Antibody Fv mutants against a bacterial TIR domain-containing protein

Target sequence: MKVFISHSHTDTKLAKKVADTLRQAGFEVWDESQLLPGENWAKSIGNALEESDAMVVLLTPSSVHSSYVNNEVGYALGTRKYKGRLIPVIAAPSEQLDREDIPWIFNLEQFQMIHVPNLEQDEEGLKKIAQALKAVA

Starting Fv, with heavy (HC) and light (LC) chains each numbered sequentially: VH: EVQLVESGGGLVQPGGSLRLSCAASGFTISFYNMHWVRQAPGKGLEWVAEFERGGHGTYYADSVKGRFTISADTSKNTAYLQMNSLRAEDTAVYYCARFSVWLGPKDLRMAFDYWGQGTLVTVSS VL: DIQMTQSPSSLSASVGDRVTITCRASQSINLFLAWYQQKPGKAPKLLIYSASTLQSGVPSRFSGSRSGTDFTLTISSLQPEDFATYYCQQSNSDPFTFGQGTKVEIK

Backbone model:
Amino acid sequence: MKVFISHSHTDTKLAKKVADTLRQAGFEVWDESQLLPGENWAKSIGNALEESDAMVVLLTPSSVHSSYVNNEVGYALGTRKYKGRLIPVIAAPSEQLDREDIPWIFNLEQFQMIHVPNLEQDEEGLKKIAQALKAVA
Amino acid sequence: EVQLVESGGGLVQPGGSLRLSCAASGFTISFYNMHWVRQAPGKGLEWVAEFERGGHGTYYADSVKGRFTISADTSKNTAYLQMNSLRAEDTAVYYCARFSVWLGPKDLRMAFDYWGQGTLVTVSS
Amino acid sequence: DIQMTQSPSSLSASVGDRVTITCRASQSINLFLAWYQQKPGKAPKLLIYSASTLQSGVPSRFSGSRSGTDFTLTISSLQPEDFATYYCQQSNSDPFTFGQGTKVEIK
């Protein structure tokens, strides 16, 4: 199972920790930190979305306003192979992320949001993400 | 400017075949789920077929399954509907439609946001 | 298949009237409901998505609401260009299904 990690470019350190944890758990992972200077980024992201079978979206104050994150999640929502394999992660403390800024789609019962407000320091939270992906593999 | 233009409709006898085309401009069809929706004269709208973006799948209404085939040619930015073993009840205007799945800052669009003008298919002896 | 039942099937109204059209889903569709306007000889046009969100360029006299599986399209002050047939459509489950339509005619 290949996992696409959708995140704001300002959350790169957080995304790398998630990517490393998922790779250690045996998943193939695509993350934008794999993009090289001079590469056609739009094409590479598009190819990764087409090739991936699951998505982890990191919901942070920056990502909930990111048009790139929104477009990537829209791709997964409209593609059947992602059905049941889109994992929303609240990766910020509640005082930093307004519940009204979280897309309403994730309140539906087929989505179980993983709350990891201190994800950078929360090894158990990182394991929860991997466990959620294993349950839908 | 987003535009969808259908062509290939006409008069055909029962058991015959037609191929409909949907030429898209103002967007790239490989980023959207492309659909056919038909409307029999004086009747409502009926979903017919879907070409899922990325070529991940094709899906059909039970009334046309096994007889119709949806496809796309990304190099021509064009979707197609091959209709075989046509029946009188297939008589309709056939619309090509783009299904948008777009997550905005605080909303989600899941709807047919652009439609072609339609092409008439008449199946009659 | 999810059945979408519109009512009324037709109505007559005058310019300036408030018009209400209802659509009921046979089971939960959450907010996955769109409204389309179709004029004779023309393709459908998206008015509302997610039950209540106006598509860009649609006049504010159009509004949508939801109560459970009951959905409502309201035109607050009918204009001459609003005489058309209106369709609801669910995108919660395959296959996508439309209501039978509501024809709004001039009185």

All structures and binding outcomes here are predictions from modeling, not measurements.

1. HC Glu52Gly/HC Arg53Tyr/LC Asp94Asn was predicted to bind much more weakly than the starting design, the initial baseline. HC Glu52 and LC Asp94 had formed salt bridges with target Arg80, while HC Arg53 had hydrogen-bonded to the backbone of target Gly74 and lain against Tyr75 and Gly78. The mutant could not be placed reliably, perhaps because it had lost much of the negative charge around target Arg80.

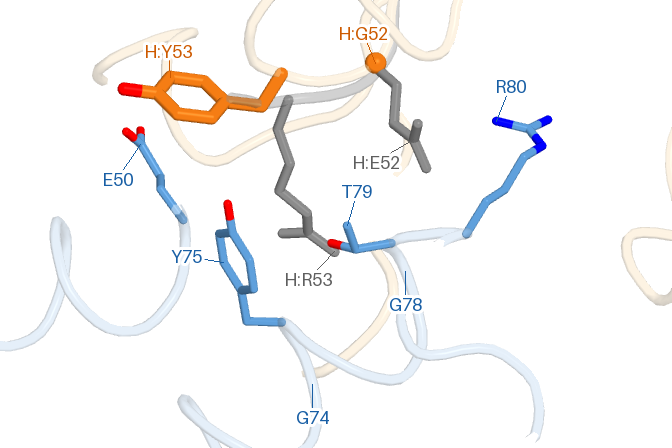
HC Arg53Tyr/Glu52Gly overlaid on the baseline pose near target Gly74, Tyr75 and Arg80, with old side chains gray, new ones orange and target residues blue. Each close-up shows one of several predicted models, with close polar atoms joined by dashes; a bond that most other predictions lack is treated as absent in the text.

2. With HC Glu50Leu/Glu52Phe/Lys106Tyr, predicted affinity decreased sharply. Both CDR-H2 glutamates had paired with target Arg80, whereas HC Lys106 had only grazed target Glu100, Asp101 and Trp104. No dependable complex emerged. Leucine and phenylalanine cannot balance an arginine's charge, making those changes the likelier cause.

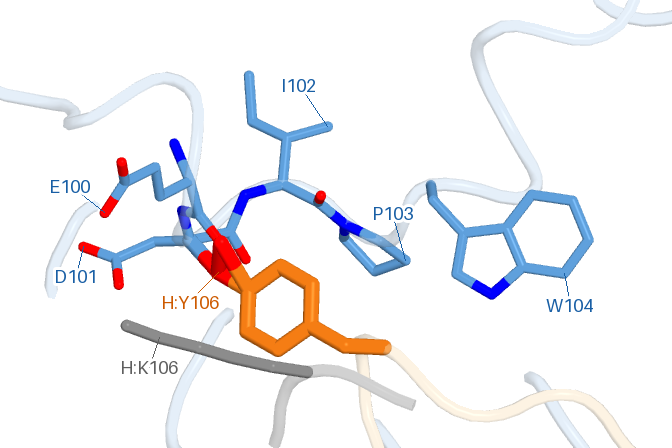
HC Lys106Tyr beside target Glu100, Asp101 and Trp104.

3. HC Val101His/Leu103Asn/Leu108Arg was predicted to bind far more weakly. In the baseline's CDR-H3, Val101 rested on target Gly74, Leu77 and Gly78, Leu103 on target Asn70, Val73 and Pro103, and Leu108 on target Leu77, Trp104 and Ile105. The mutant's position was uncertain. Polar and charged groups probably suited this largely nonpolar surface poorly.

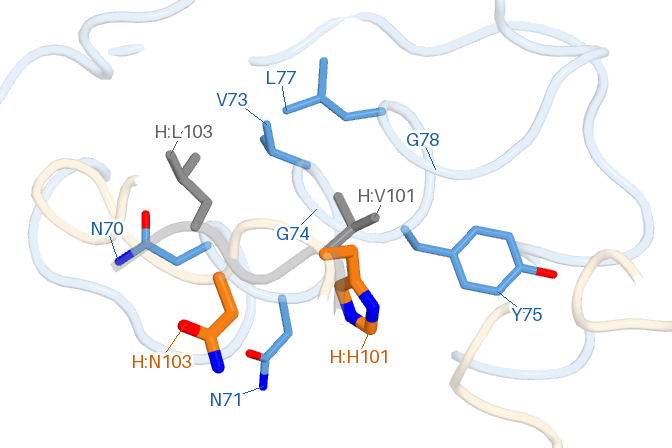
HC Leu103Asn/Val101His near target Asn70, Val73, Gly74 and Leu77.

4. HC Arg53Ile/Gly54Glu/Leu108Pro gave a large decrease in predicted affinity, with no trustworthy binding geometry. Isoleucine could not supply HC Arg53's hydrogen bond, and proline lacked the reach of HC Leu108 across its hydrophobic patch. HC Gly54 had sat at the edge of target Glu50 and Tyr75, so a glutamate there may also have introduced repulsion.

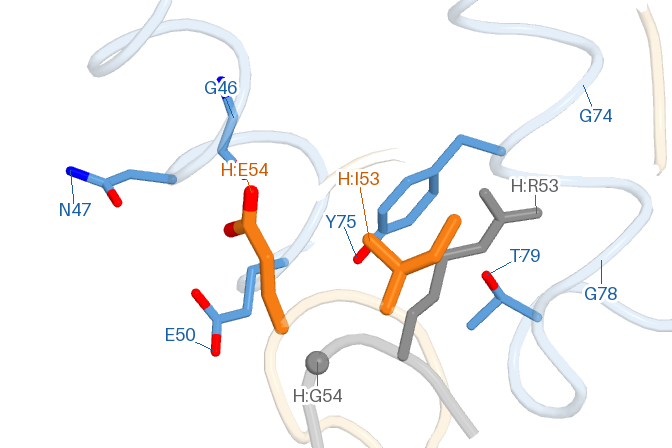
HC Arg53Ile/Gly54Glu near target Glu50, Gly74 and Tyr75.

5. For HC Glu52Pro/HC Tyr59Phe/LC Asn30Leu, predicted affinity fell steeply. HC Tyr59 had leaned on target Arg80, and LC Asn30 on target Leu108. The model did not settle on a binding mode. Proline was the main suspect, since it removed both HC Glu52's salt bridge and its hydrogen bond to the target Arg80 backbone.

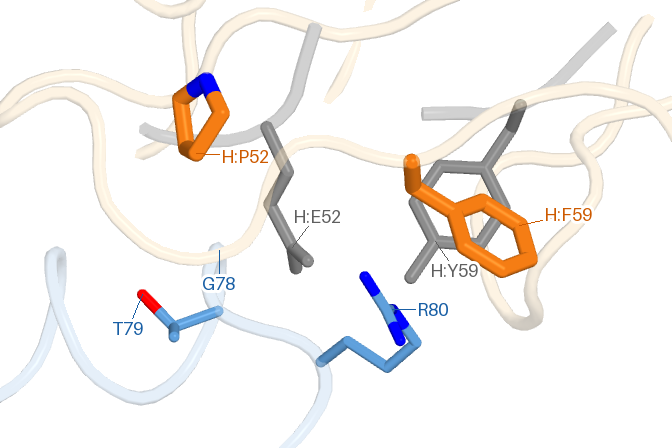
HC Glu52Pro/Tyr59Phe beside target Thr79 and Arg80.

6. HC His56Asn/HC Tyr59Lys/LC Phe32Leu was predicted to bind more weakly. HC His56 had hydrogen-bonded to target Tyr75 and packed against Glu50, Thr79 and Lys81; asparagine merely skimmed the last two. HC Lys59 still met target Arg80 but brought a like charge close to it. LC Phe32 had covered target Trp104, Ile105 and Leu108, whereas leucine hardly reached Trp104. Any of these could have contributed.

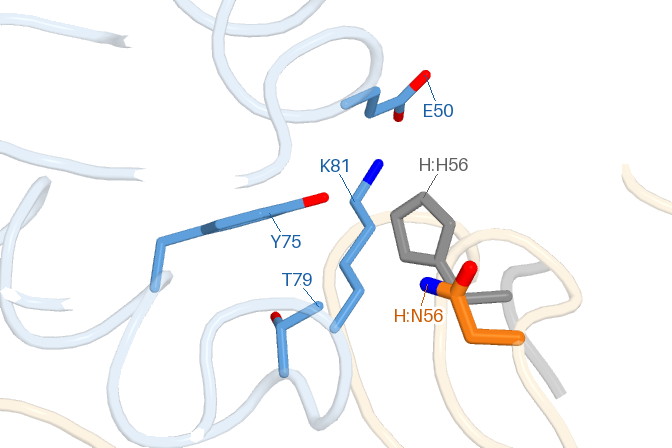
HC His56Asn among target Glu50, Tyr75, Thr79 and Lys81.

7. Predicted affinity decreased greatly with HC Phe31Thr/Glu52Leu/Val101Ile, and the complex could not be modeled with confidence. HC Phe31 had made no lasting contact. Leucine could not reproduce HC Glu52's polar bonds to target Arg80, and the extra carbon at HC 101 may have crowded the target helix around Gly74 and Gly78.

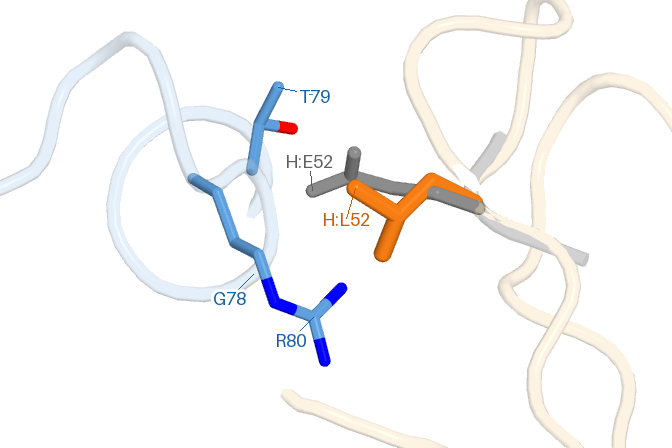
HC Glu52Leu overlaid on the baseline pose beside target Thr79 and Arg80.

8. HC Val101Thr/Gly104Glu/Asp107Pro lowered predicted affinity. HC Thr101 hydrogen-bonded to the backbone of target Gly74 and stayed against Gly78, but gave up valine's packing on Leu77. HC Glu104 lost glycine's faint contact with target Asn70, and HC Pro107, like aspartate, only brushed target Trp104. Although HC Trp102 gained packing on target Asn71, HC Arg53 and His56 lost their hydrogen bonds to target Gly74 and Tyr75. The losses apparently outweighed the gains.

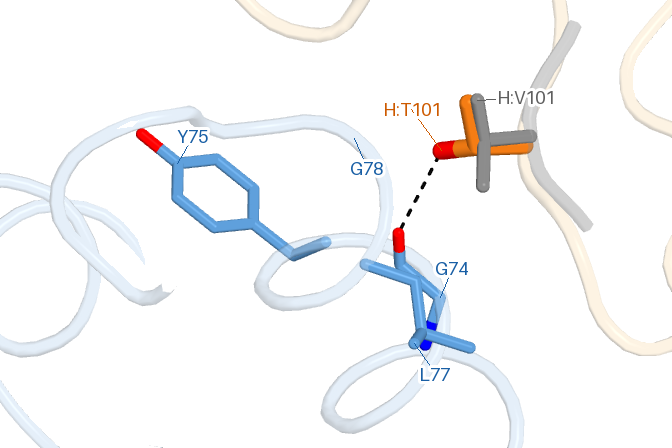
HC Val101Thr against target Gly74, Leu77 and Gly78.

9. HC Arg53Asn/HC Gly54Asn/LC Leu31Asp was predicted to bind much more weakly, and its placement was unreliable. Asparagine may have been too short to replace HC Arg53 along target Gly74 and Tyr75. The other changes added bulk near target Glu50 and put an acid where LC Leu31 had packed on target Trp104.

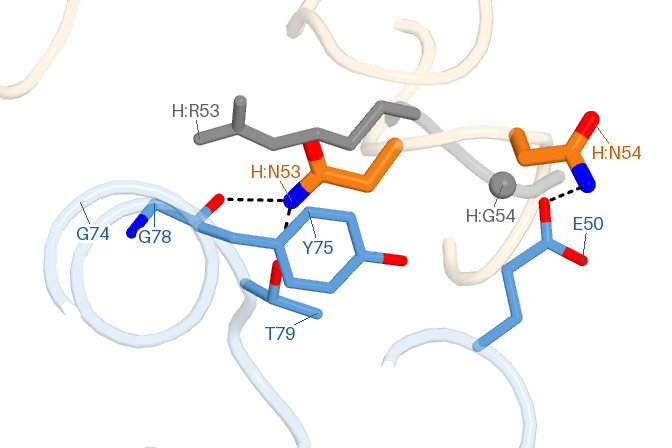
HC Arg53Asn/Gly54Asn near target Glu50, Gly74 and Tyr75.

10. HC Phe99Tyr/HC Asp107Ala/LC Leu31Lys was predicted to bind more tightly and became the baseline. HC 99 had no consistent target contact before or after, and HC Ala107 lost aspartate's marginal touch on target Trp104. LC Lys31 packed on that tryptophan as leucine had, plausibly through its long aliphatic stem. These contacts did not explain the gain.

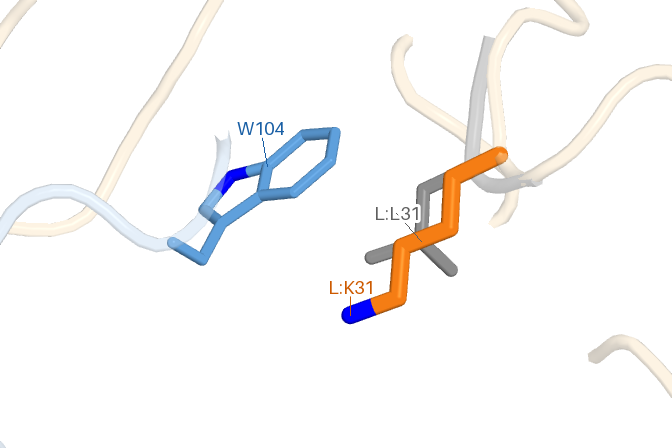
LC Leu31Lys against target Trp104.

11. With HC Phe31Ser/Trp102Asn/Ala107Asp, predicted affinity increased, and this mutant was carried forward. HC 31 remained out of contact. HC Asn102 lightly touched target Asn71, where tryptophan had held no stable contact, and the restored HC Asp107 again grazed target Trp104. HC Leu108 regained packing on target Leu77, so CDR-H3 may have seated better, though no single change could be credited.

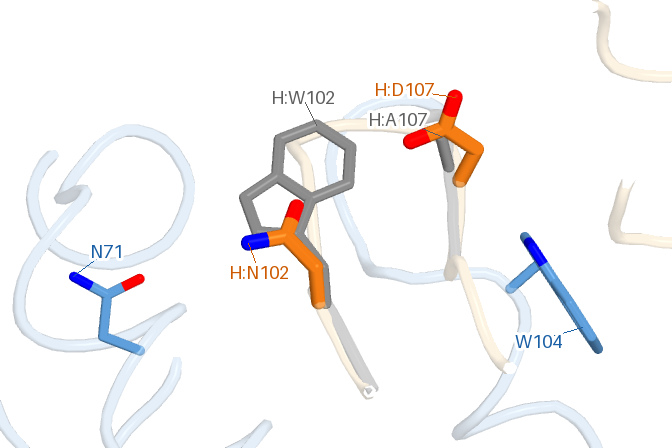
HC Ala107Asp/Trp102Asn near target Trp104 and Asn71.

12. HC Val101Leu/Leu103Phe/Pro105Val was predicted to bind far more weakly than the new baseline. HC Leu101 kept target Gly74 and Leu77 but lost Gly78. HC Phe103 retained leucine's partners and added target Leu77 and Phe106, while HC Val105 packed on target Val64 and Asp101, which proline had only skimmed. The contacts left the large drop unexplained, though the bulkier side chains may have strained the fit.

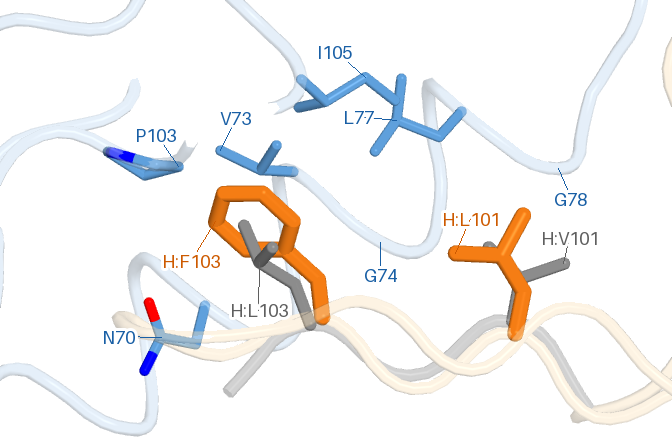
HC Leu103Phe/Val101Leu near target Val73, Gly74, Leu77 and Pro103.

13. Predicted affinity decreased with HC Tyr59Ser/Gly104Ser/Pro105Gly. HC Ser59 hydrogen-bonded to target Arg80 in place of tyrosine's packing, and HC 104 and 105 remained peripheral near target Asn70. HC Lys106 gained hydrogen bonds to the backbones of target Glu100 and Trp104, and HC His56 packed on target Tyr75, but HC Glu52 lost its packing on target Thr79. Removing the ring beside target Arg80 may have cost more than these additions returned.

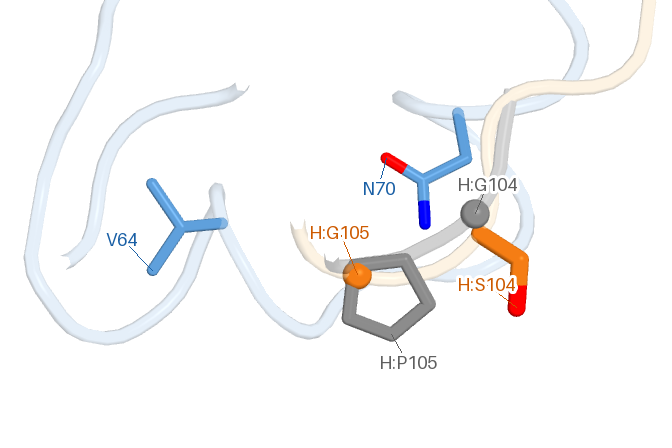
HC Pro105Gly/Gly104Ser near target Val64 and Asn70.

14. HC Glu52Asp/Tyr59Glu/Leu103Gly was predicted to bind much more weakly, leaving no credible model of the complex. Aspartate kept HC Glu52's charge but shortened its reach toward target Arg80, and glutamate replaced the ring that had lain against that arginine. HC Gly103 had no side chain to cover target Val73 and Pro103. Extra negative charge was evidently not enough to compensate.

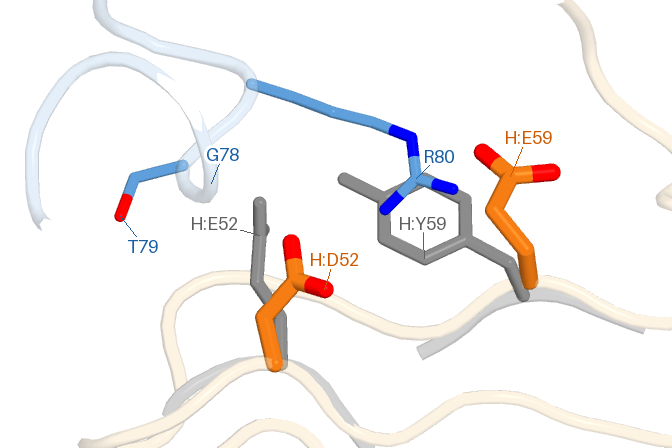
HC Glu52Asp/Tyr59Glu overlaid on the baseline pose beside target Thr79 and Arg80.

15. A large fall in predicted affinity followed HC Arg53Gly/Pro105Arg/Asp107Phe, and the binding mode was unresolved. In this baseline, HC Arg53 hydrogen-bonded to the backbones of target Gly74 and Tyr75 and packed on Tyr75, roles that glycine was unlikely to fill. HC Pro105 and Asp107 had touched the target only lightly, but their bulky replacements may also have interfered.

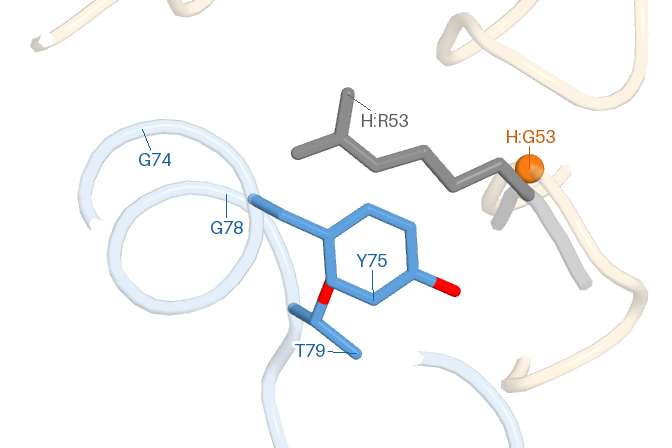
HC Arg53Gly overlaid on the baseline pose near target Gly74 and Tyr75.

16. HC Gly104Leu/Pro105Gly/Arg109Leu was predicted to bind more tightly and was kept. HC Leu104 lost glycine's slight touch on target Asn70, HC 109 stayed out of contact, and HC Gly105 just reached target Asn70 and Pro103. The unchanged HC Lys106, however, packed on target Asp101, hydrogen-bonded to the Glu100 backbone and formed a backbone-to-backbone hydrogen bond with Trp104. Those bonds had also appeared in mutant 13, which shared Pro105Gly, suggesting that glycine let the loop settle against the target, although that alone did not ensure a gain.

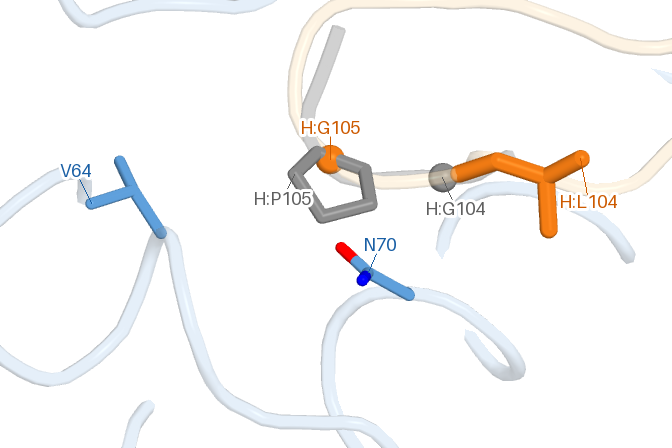
HC Pro105Gly/Gly104Leu near target Val64 and Asn70.

Mutant 16 was the best design overall, with a confidently modeled interface and much higher predicted affinity than the start. It carried HC Phe31Ser/Phe99Tyr/Trp102Asn/Gly104Leu/Pro105Gly/Arg109Leu and LC Leu31Lys.

Final sequence: VH: EVQLVESGGGLVQPGGSLRLSCAASGFTISSYNMHWVRQAPGKGLEWVAEFERGGHGTYYADSVKGRFTISADTSKNTAYLQMNSLRAEDTAVYYCARYSVNLLGKDLLMAFDYWGQGTLVTVSS VL: DIQMTQSPSSLSASVGDRVTITCRASQSINKFLAWYQQKPGKAPKLLIYSASTLQSGVPSRFSGSRSGTDFTLTISSLQPEDFATYYCQQSNSDPFTFGQGTKVEIK

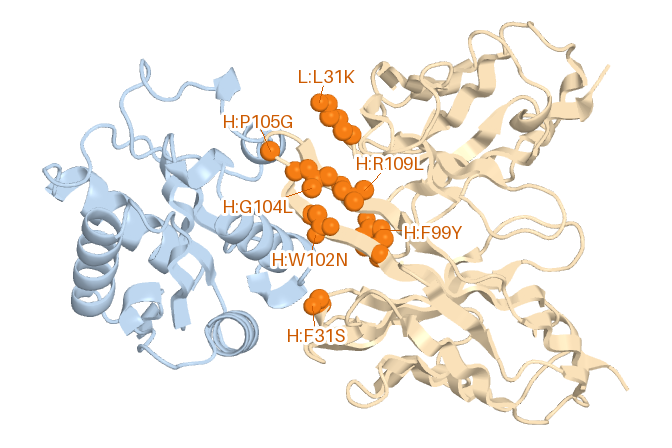
The final complex, with the target pale blue, the binder pale orange and side chains differing from the start shown as orange spheres.

Since changes always came in groups, the preferences at individual positions remained inferences. Around target Arg80, the predictions favored acids at HC Glu50, HC Glu52 and LC Asp94, with the ring of HC Tyr59 alongside. Along target Gly74 to Gly78, they favored the hydrogen bonding of HC Arg53 and His56, while HC Asn33 bonded to the Gly78 backbone. Every mutant that replaced HC Glu52 or Arg53 had much lower predicted affinity.

On the nonpolar surface of target Val73, Leu77, Pro103, Trp104 and Ile105, the predictions favored compact aliphatic side chains at HC Val101, Leu103 and Leu108, together with aromatic LC Phe32 and a side chain able to pack on target Trp104 at LC 31. A flexible HC Gly105 accompanied HC Lys106's bonds to the target backbone, and in the final model HC Asp107 also hydrogen-bonded to target Trp104.

Overall, the predictions favored preserving these anchors and varying the residues around them, chiefly in CDR-H3. They disfavored removing acids or adding positive charge beside target Arg80, and making the hydrophobic anchors polar, bulkier or smaller.